Interviewer: How does an antibody grip a surface where greasy side chains lie among charged ones and exposed backbone? Our target is an archaeal CRM domain-containing protein: MMDKVVLGRLALDIPVSVQVGKNGISDALLKELGILLKKRKLIKVRLLRSFLGTSEKKETIEHLATVTQSQVVFARGNTFALYREKL

The starting antibody Fv is: VH: QVQLVQSGAEVKKPGASVKVSCKASGYTSSVYYIHWVRQAPGQGLEWMGTISSKFDYKNYAQKFQGRVSMTRDTSTSTVYMELSSLRYEDTAVYYCARFDRKFIENGEVFIYYENFYWGQGTLVTVSS VL: QSVLTQPASVSGSPGQSITISCTGTSSEVGFGNSLSWYQQHPGKAPKLMIYEVSKRPSGVSSRFSGSKSGNTASLTISGLQAEDEADYYCFSLMFRGEIVFGGGTKLTVL

Folding the sequences together gives this model.
């Protein structure tokens, strides 16, 4: 298992792979996240303004990490990184 | 403190439908999942499906595809599970449950907490 | 629907320690922080005893501990007491909110 601090620093240098917009959190989005996490283990996600309200950002990140069996290792502004070691 | 309160026991005939409610009370986040789990007499726990409290997301166990429908009313913080075409083997206690995984950011470290909440259960009896 | 493998029953005497195993795939058990243990007394809703493999929620006795090795998780109850007699389920929260339960283990205190 890689150190989460190291993973957070690695996340600074990777591009955003997924954006969440007005269509919100759909089954298609979750399947896309699952595929990317399986392939890359570490992915960066951006929450677009068309999706966000301020109080929902942290709850959304918590929710996505939970349902994708991943952990948040980086969060800055409207961008965060998910890490899943296995699958 | 989050509490999940379910509707009361039901007696139904084969072929009927049942709709069980699950109301969240107490302070809670606006985004979470409600899981529906049932337990037939003398049997283990069986997952039926999951519904988001806010987003248009549902995931039904394949065994129940076509017979289960999960809906929500965000204004009352209530979710519903409806099971149609009831059979004798659908006699069970039906639970709603909620699993939250939250974090606190402390410098570069994310510290996780998990919260688990179960409703009191709803007995559904299917008999002629 | 997948089922985690648990022994059907275990027994022990007051004051002894017992261990209940839970075996699945790497995605069900090997995925680090998702596995939990529930205690269920007859007629009651399940009560969470262990989460994230080895963490105890507030109010749960330190006599309950959890561990994992490979694809097998273990619940250990030390200093066994009569009120520990119950059914015990392991459970894993899976991708997209699917839940996988173990078949359950009946603990008898002799």
């Amino acid at each position: 298992m890689m150190d989460k601090v190291v993973l957070g620093r690695l996340a600074l240098d990777i591009p955003v792979s997924v954006q969440v917009g007005k269509n919100g959190i759909s089954d298609a989005l979750l399947k896309e996240l699952g595929i990317l996490l399986k392939k890359r283990k570490l992915i960066k996600v951006r929450l677009l303004r068309s999706f966000l309200g301020t109080s929902e950002k942290k709850e959304t990140i918590e929710h996505l990490a939970t349902v994708t069996q991943s952990q948040v290792v980086f969060a800055r502004g409207n961008t965060f990184a998910l890490y899943r070691e296995k699958l | 403190q989050v509490q999940l309160v379910q509707s009361g026991a039901e007696v139904k005939k084969p072929g009927a439908s049942v709709k069980v409610s699950c109301k969240a009370s107490g302070y809670t986040s606006s985004v979470y999942y409600i899981h529906w789990v049932r337990q037939a007499p003398g049997q283990g726990l069986e997952w039926m499906g999951t519904i988001s409290s806010k987003f248009d997301y549902k995931n039904y166990a394949q065994k129940f595809q076509g017979r289960v429908s999960m809906t929500r009313d965000t204004s009352t913080s209530t979710v519903y599970m409806e099971l149609s075409s009831l059979r004798y083997e659908d006699t069970a206690v039906y639970y709603c449950a909620r699993f939250d995984r939250k974090f606190i950011e402390n410098g570069e470290v994310f510290i996780y907490y998990e919260n688990f909440y179960w409703g009191q259960g709803t007995l559904v009896t299917v008999s002629s | 629907q997948s089922v985690l493998t648990q022994p059907a029953s275990v027994s022990g005497s007051p004051g002894q320690s017992i261990t209940i195993s839970c075996t699945g795939t790497s995605s069900e058990v090997g995925f680090g922080n998702s596995l939990s243990w529930y205690q269920q007394h007859p007629g009651k809703a399940p009560k969470l005893m262990i989460y994230e493999v080895s963490k105890r929620p507030s109010g749960v006795s330190s006599r309950f501990s959890g561990s994992k090795s490979g694809n097998t998780a273990s619940l250990t109850i030390s200093g066994l007491q009569a009120e520990d007699e119950a059914d015990y389920y392991c459970f894993s929260l899976m991708f997209r909110g699917e839940i996988v339960f173990g078949g359950g283990t009946k603990l008898t205190v002799l």

Designer: It has to cover the nonpolar patches while leaving polar groups a partner or access to water. Every structure and binding change here is a computational prediction, not an observation. Numbering is sequential along each chain; binder residues carry VH or VL, and unlabelled residues are the target's.

Interviewer: VH S30L/F103W would impair recognition of the target. True?

Designer: True, predicted recognition is far worse. At the start, VH S30 in CDR-H1 hydrogen-bonds to E59, while VH F103 in CDR-H3 nestles among K58, I61, E62 and V72. The mutant cannot be placed reliably on the target. Leucine lacks a hydroxyl and tryptophan may be too bulky, but neither can be blamed alone. The start remains the running best.

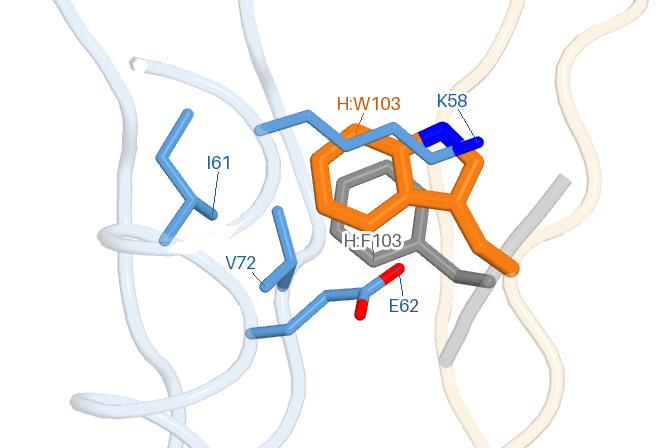
VH F103W beside K58, I61, E62 and V72, with the old side chain gray, the new one orange and target residues blue. Dashes in these pictures mark polar contacts in a single prediction; only those that persist from model to model count as bonds in the text.

Interviewer: Quick sanity check on VH V109N/VL G32Y: gain, loss, or wash?

Designer: A predicted gain, and both swaps carry forward. VH 109 in CDR-H3 only grazes V5 either way. In CDR-L1, a glycine with no lasting contact becomes a tyrosine lying against R84. Elsewhere, VH K54 gains a salt bridge to E59 and some heavy-chain packing rearranges. The tyrosine is the likelier contributor, though the swaps are not separated.

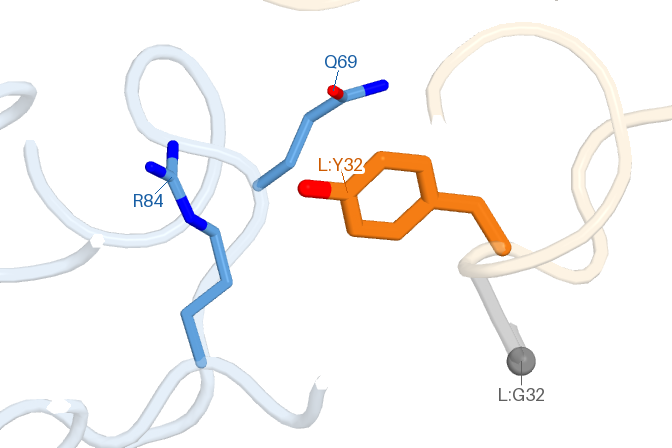
VL G32Y with target Q69 and R84.

Interviewer: Categorise VL F31L: affinity-enhancing, affinity-reducing, or affinity-neutral.

Designer: Affinity-reducing, in the prediction. In the running best, this CDR-L1 phenylalanine rests against K86, near the target's C-terminus. Leucine gives that up and makes a backbone hydrogen bond with L87, which apparently does not compensate.

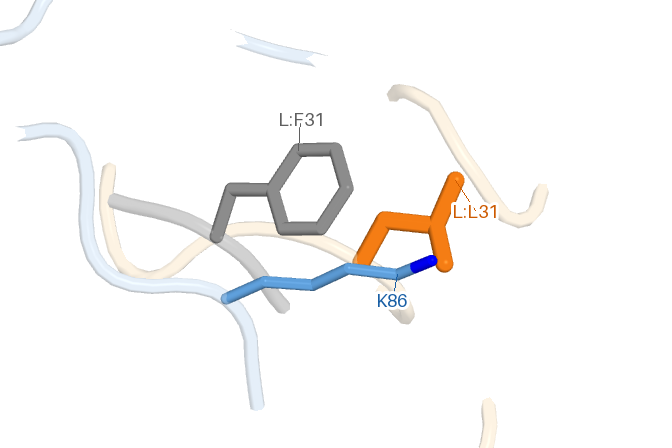
VL F31L near target K86, with the old binder laid onto the new pose.

Interviewer: VL F31D would impair recognition. True?

Designer: Not true; predicted recognition improves, so it joins the running best. Aspartate makes the same backbone bond with L87 but keeps the K86 contact, and VL Y32 now also reaches E85 and K86. A small acidic residue plausibly suits this lysine and arginine neighbourhood, although no salt bridge appears.

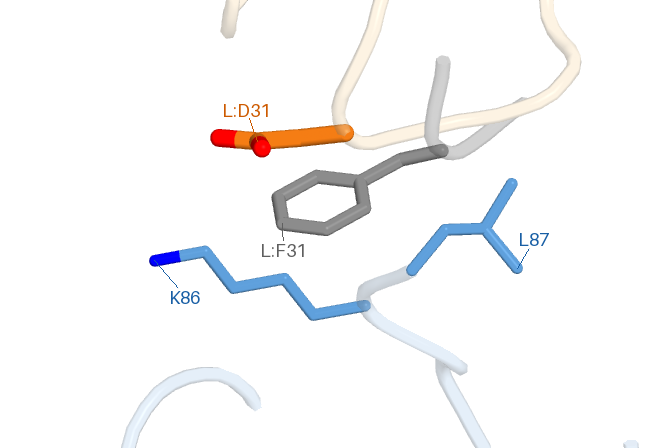
VL F31D with target K86 and L87, the old binder laid onto the new pose.

Interviewer: Gain, loss, or wash for VH F103K?

Designer: A predicted loss. The phenylalanine packs between helix and strand, against I61, V72, K58 and E62, while its backbone hydrogen-bonds to the last two. Lysine holds none of this steadily. VH E108 also loses its salt bridge to R9, and VH F110 loses V73 and F74, suggesting that the ring anchors much of CDR-H3.

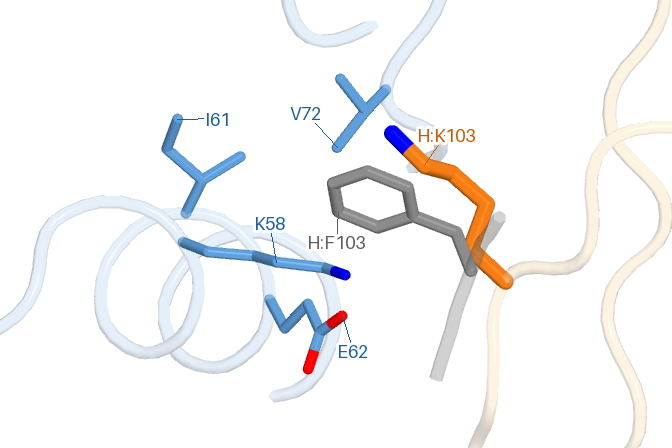
VH F103K with target K58, I61, E62 and V72.

Interviewer: How would you categorise VH Y57F?

Designer: Affinity-enhancing, as modelled, and it is kept. Both rings at this CDR-H2 position touch L30, H63 and V67, and the only new contact is VL F95 against K31. Contacts say little here, but removing an unpartnered hydroxyl may make the ring cheaper to bury on a largely nonpolar patch.

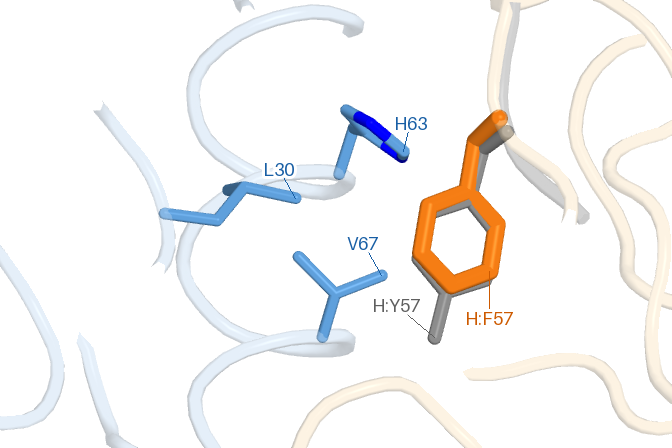
VH Y57F with target L30, H63 and V67.

Interviewer: VL Y32W would impair recognition. True?

Designer: True, according to the prediction. Tyrosine lies along R84, E85 and K86. Tryptophan keeps R84 but trades the others for Q69, and VL D31 comes away from K86. VL S34 gains a hydrogen bond to Q69, yet holding the target's tail seems to matter more. Tyrosine stays.

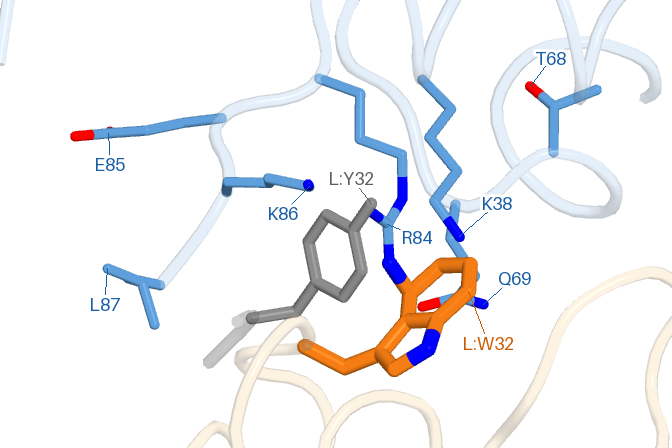
VL Y32W with target Q69, R84, E85, K86 and their neighbours.

Interviewer: Quick check on VH K102D/VL L93I: gain, loss, or wash?

Designer: A large predicted loss. VH K102 in CDR-H3 forms a salt bridge with E62; aspartate pairs with K58 instead, but sits close to E62's like charge. In CDR-L3, isoleucine still touches Q69 but lacks the leucine's backbone hydrogen bond to it. Contacts with A65, E85 and L87 also go. Repulsion is a reasonable suspect, though either swap could contribute.

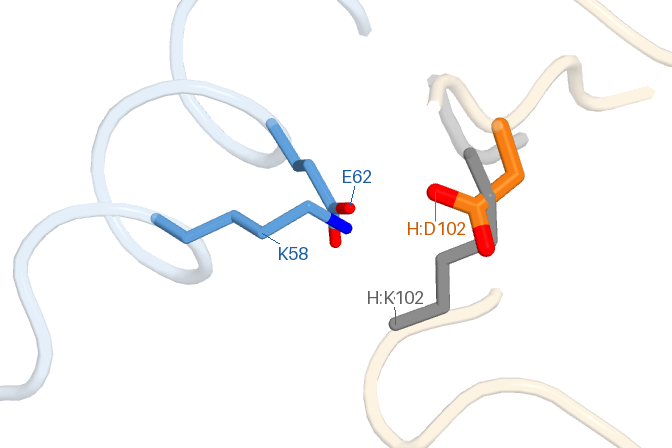
VH K102D with target K58 and E62.

Interviewer: Which affinity category fits VH F110L?

Designer: Affinity-reducing, by prediction. This CDR-H3 ring spans the strand from V72 to A75. Leucine misses A75, and despite new contacts with K4, the loop loses VH R101's hydrogen bond to the A65 backbone and VH E108's packing against V5. A broad, flat side chain seems to cover this strand better.

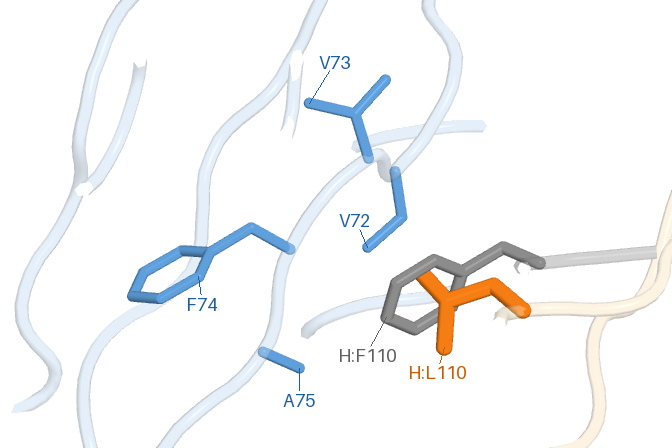
VH F110L with target V72, V73, F74 and A75.

Interviewer: VL G97L would impair recognition. True?

Designer: Not true; recognition is predicted to improve, giving a new running best. Glycine at this CDR-L3 position makes no stable contact, whereas leucine settles against T66 and V67 near the end of a helix. Covering that surface appears to outweigh VL F95 losing touch with K31.

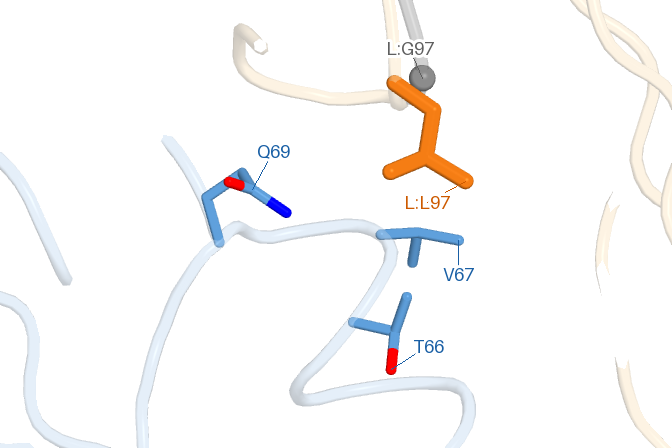
VL G97L with target T66, V67 and Q69.

Interviewer: Is VH F57L/F99W a gain, a loss, or a wash?

Designer: A heavy loss in the prediction. Leucine at VH 57 keeps V67 but loses L30 and H63. Tryptophan at VH 99, in CDR-H3, touches T66 as phenylalanine does, but VH R101 no longer packs there and VH Y33 leaves V67. CDR-L1 rearranges too. Lost coverage, crowding or both could be responsible.

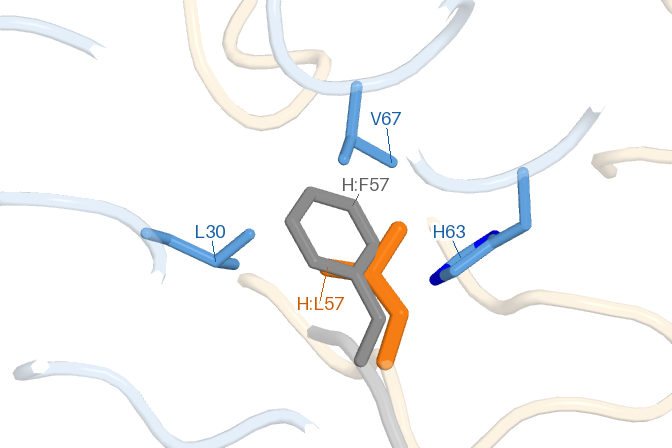
VH F57L with target L30, H63 and V67.

Interviewer: Categorise VL F95Y.

Designer: Affinity-neutral, as computed, so phenylalanine stays. This CDR-L3 ring lies against G34 and T68. Tyrosine adds packing with L30 and hydrogen bonds to the backbone of L30 and G34, while VH F55 loses I25. The new bonds may merely repay the cost of taking the hydroxyl out of water.

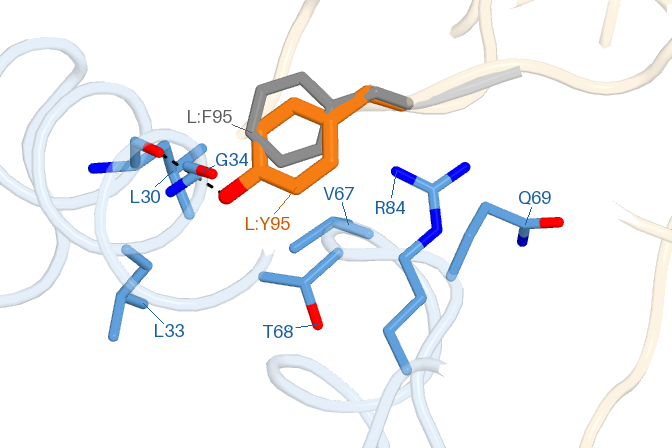
VL F95Y with target L30, G34, T68 and their neighbours.

Interviewer: VL L97H would impair recognition. True?

Designer: True, predicted recognition is impaired. Histidine touches T66 and V67 just as leucine does, so the contacts alone do not explain it. Its flat, polar ring may fit their methyl groups less well than a branched hydrocarbon.

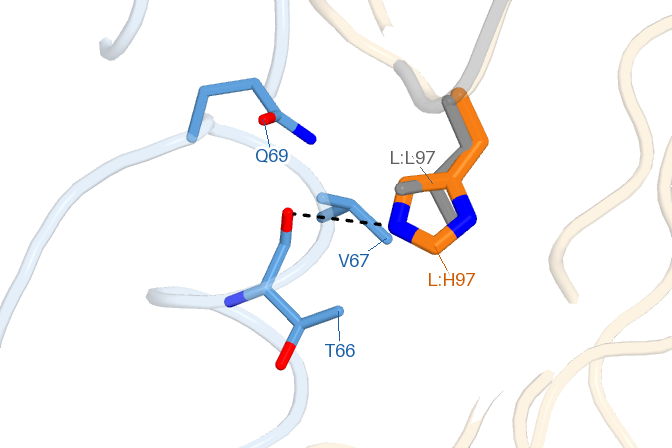
VL L97H with target T66, V67 and Q69.

Interviewer: Quick check on VH F55R: gain, loss, or wash?

Designer: A predicted wash, and it is not adopted. The CDR-H2 phenylalanine packs against I25, E59, T60 and H63. Arginine keeps T60 and H63, gives up I25, and adds a salt bridge to E59 and hydrogen bonds to S55 and T60. Polar bonding seems to replace nonpolar packing about evenly.

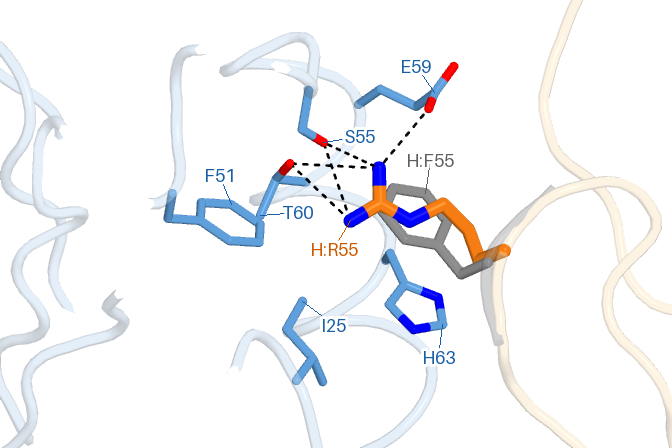
VH F55R with target I25, S55, E59, T60 and H63.

Interviewer: And the category for VH S30G/F110Y?

Designer: Predicted affinity-neutral, leaving the running best unchanged. Glycine forfeits the serine's hydrogen bond to E59. Tyrosine keeps the packing from V72 to A75 and adds a hydrogen bond to the A75 backbone. The two effects might cancel, or both might be small.

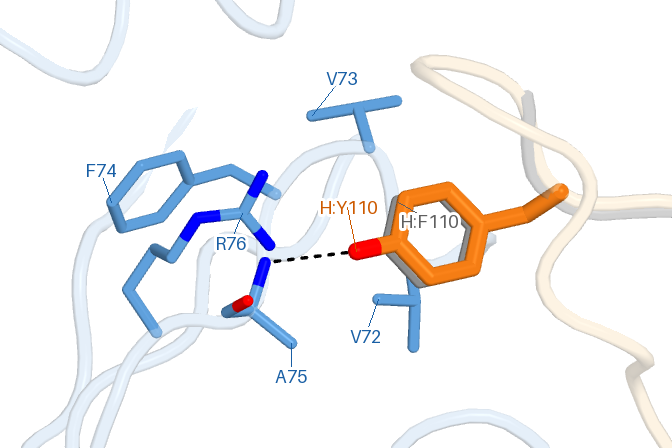
VH F110Y with target V72 to R76.

Interviewer: VL L97F would impair recognition. True?

Designer: True, in the prediction. Phenylalanine still reaches T66 and V67, but VH R101 loses its bond to the A65 backbone and VH F103 loses V72, although VH Y112 gains packing there. With histidine also falling short of leucine, shape probably matters as well as greasiness.

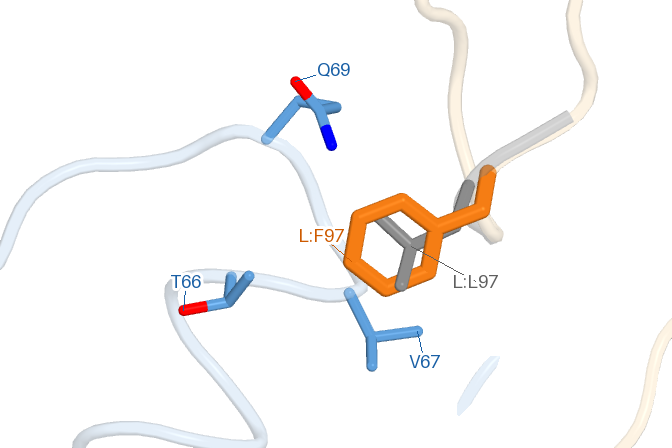
VL L97F with target T66, V67 and Q69.

Interviewer: Which design comes out best overall?

Designer: The one carrying VH Y57F/V109N and VL F31D/G32Y/G97L. It is predicted to bind far better than the start, with a confidently modelled interface. Its sequence is: VH: QVQLVQSGAEVKKPGASVKVSCKASGYTSSVYYIHWVRQAPGQGLEWMGTISSKFDFKNYAQKFQGRVSMTRDTSTSTVYMELSSLRYEDTAVYYCARFDRKFIENGENFIYYENFYWGQGTLVTVSS VL: QSVLTQPASVSGSPGQSITISCTGTSSEVGDYNSLSWYQQHPGKAPKLMIYEVSKRPSGVSSRFSGSKSGNTASLTISGLQAEDEADYYCFSLMFRLEIVFGGGTKLTVL

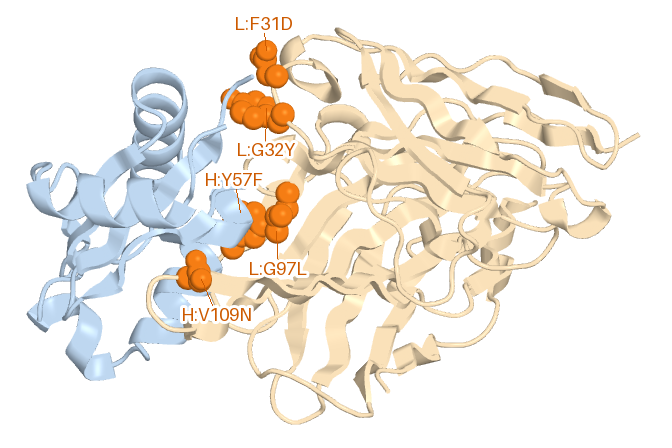
The whole final complex, with the target pale blue, the binder pale orange and side chains that differ from the start as orange spheres.

Interviewer: So what does this target want from a binder?

Designer: The predictions favor nonpolar side chains of the right shape over its helices and strand: phenylalanine at VH 103 against I61 and V72, an aromatic ring at VH 110 along V72 to A75, phenylalanine at VH 57 over L30, H63 and V67, and leucine at VL 97 against T66 and V67. At the tail, R84 to L87, they favor aspartate at VL 31 beside tyrosine at VL 32.

Around that packing, the best model pairs VH K54 with E59, VH K102 with E62, VH E108 with R9 and VL R96 with D27. VH 55 tolerates arginine and VL 95 tyrosine, but their extra hydrogen bonds bring no predicted gain.

The predictions argue against lysine at VH 103, leucine at VH 110 or VL 31, tryptophan at VL 32, and histidine or phenylalanine replacing leucine at VL 97. An acid facing E62, a smaller residue at VH 57 and tryptophan at VH 99 or VH 103 also look risky, though that evidence comes only from paired swaps.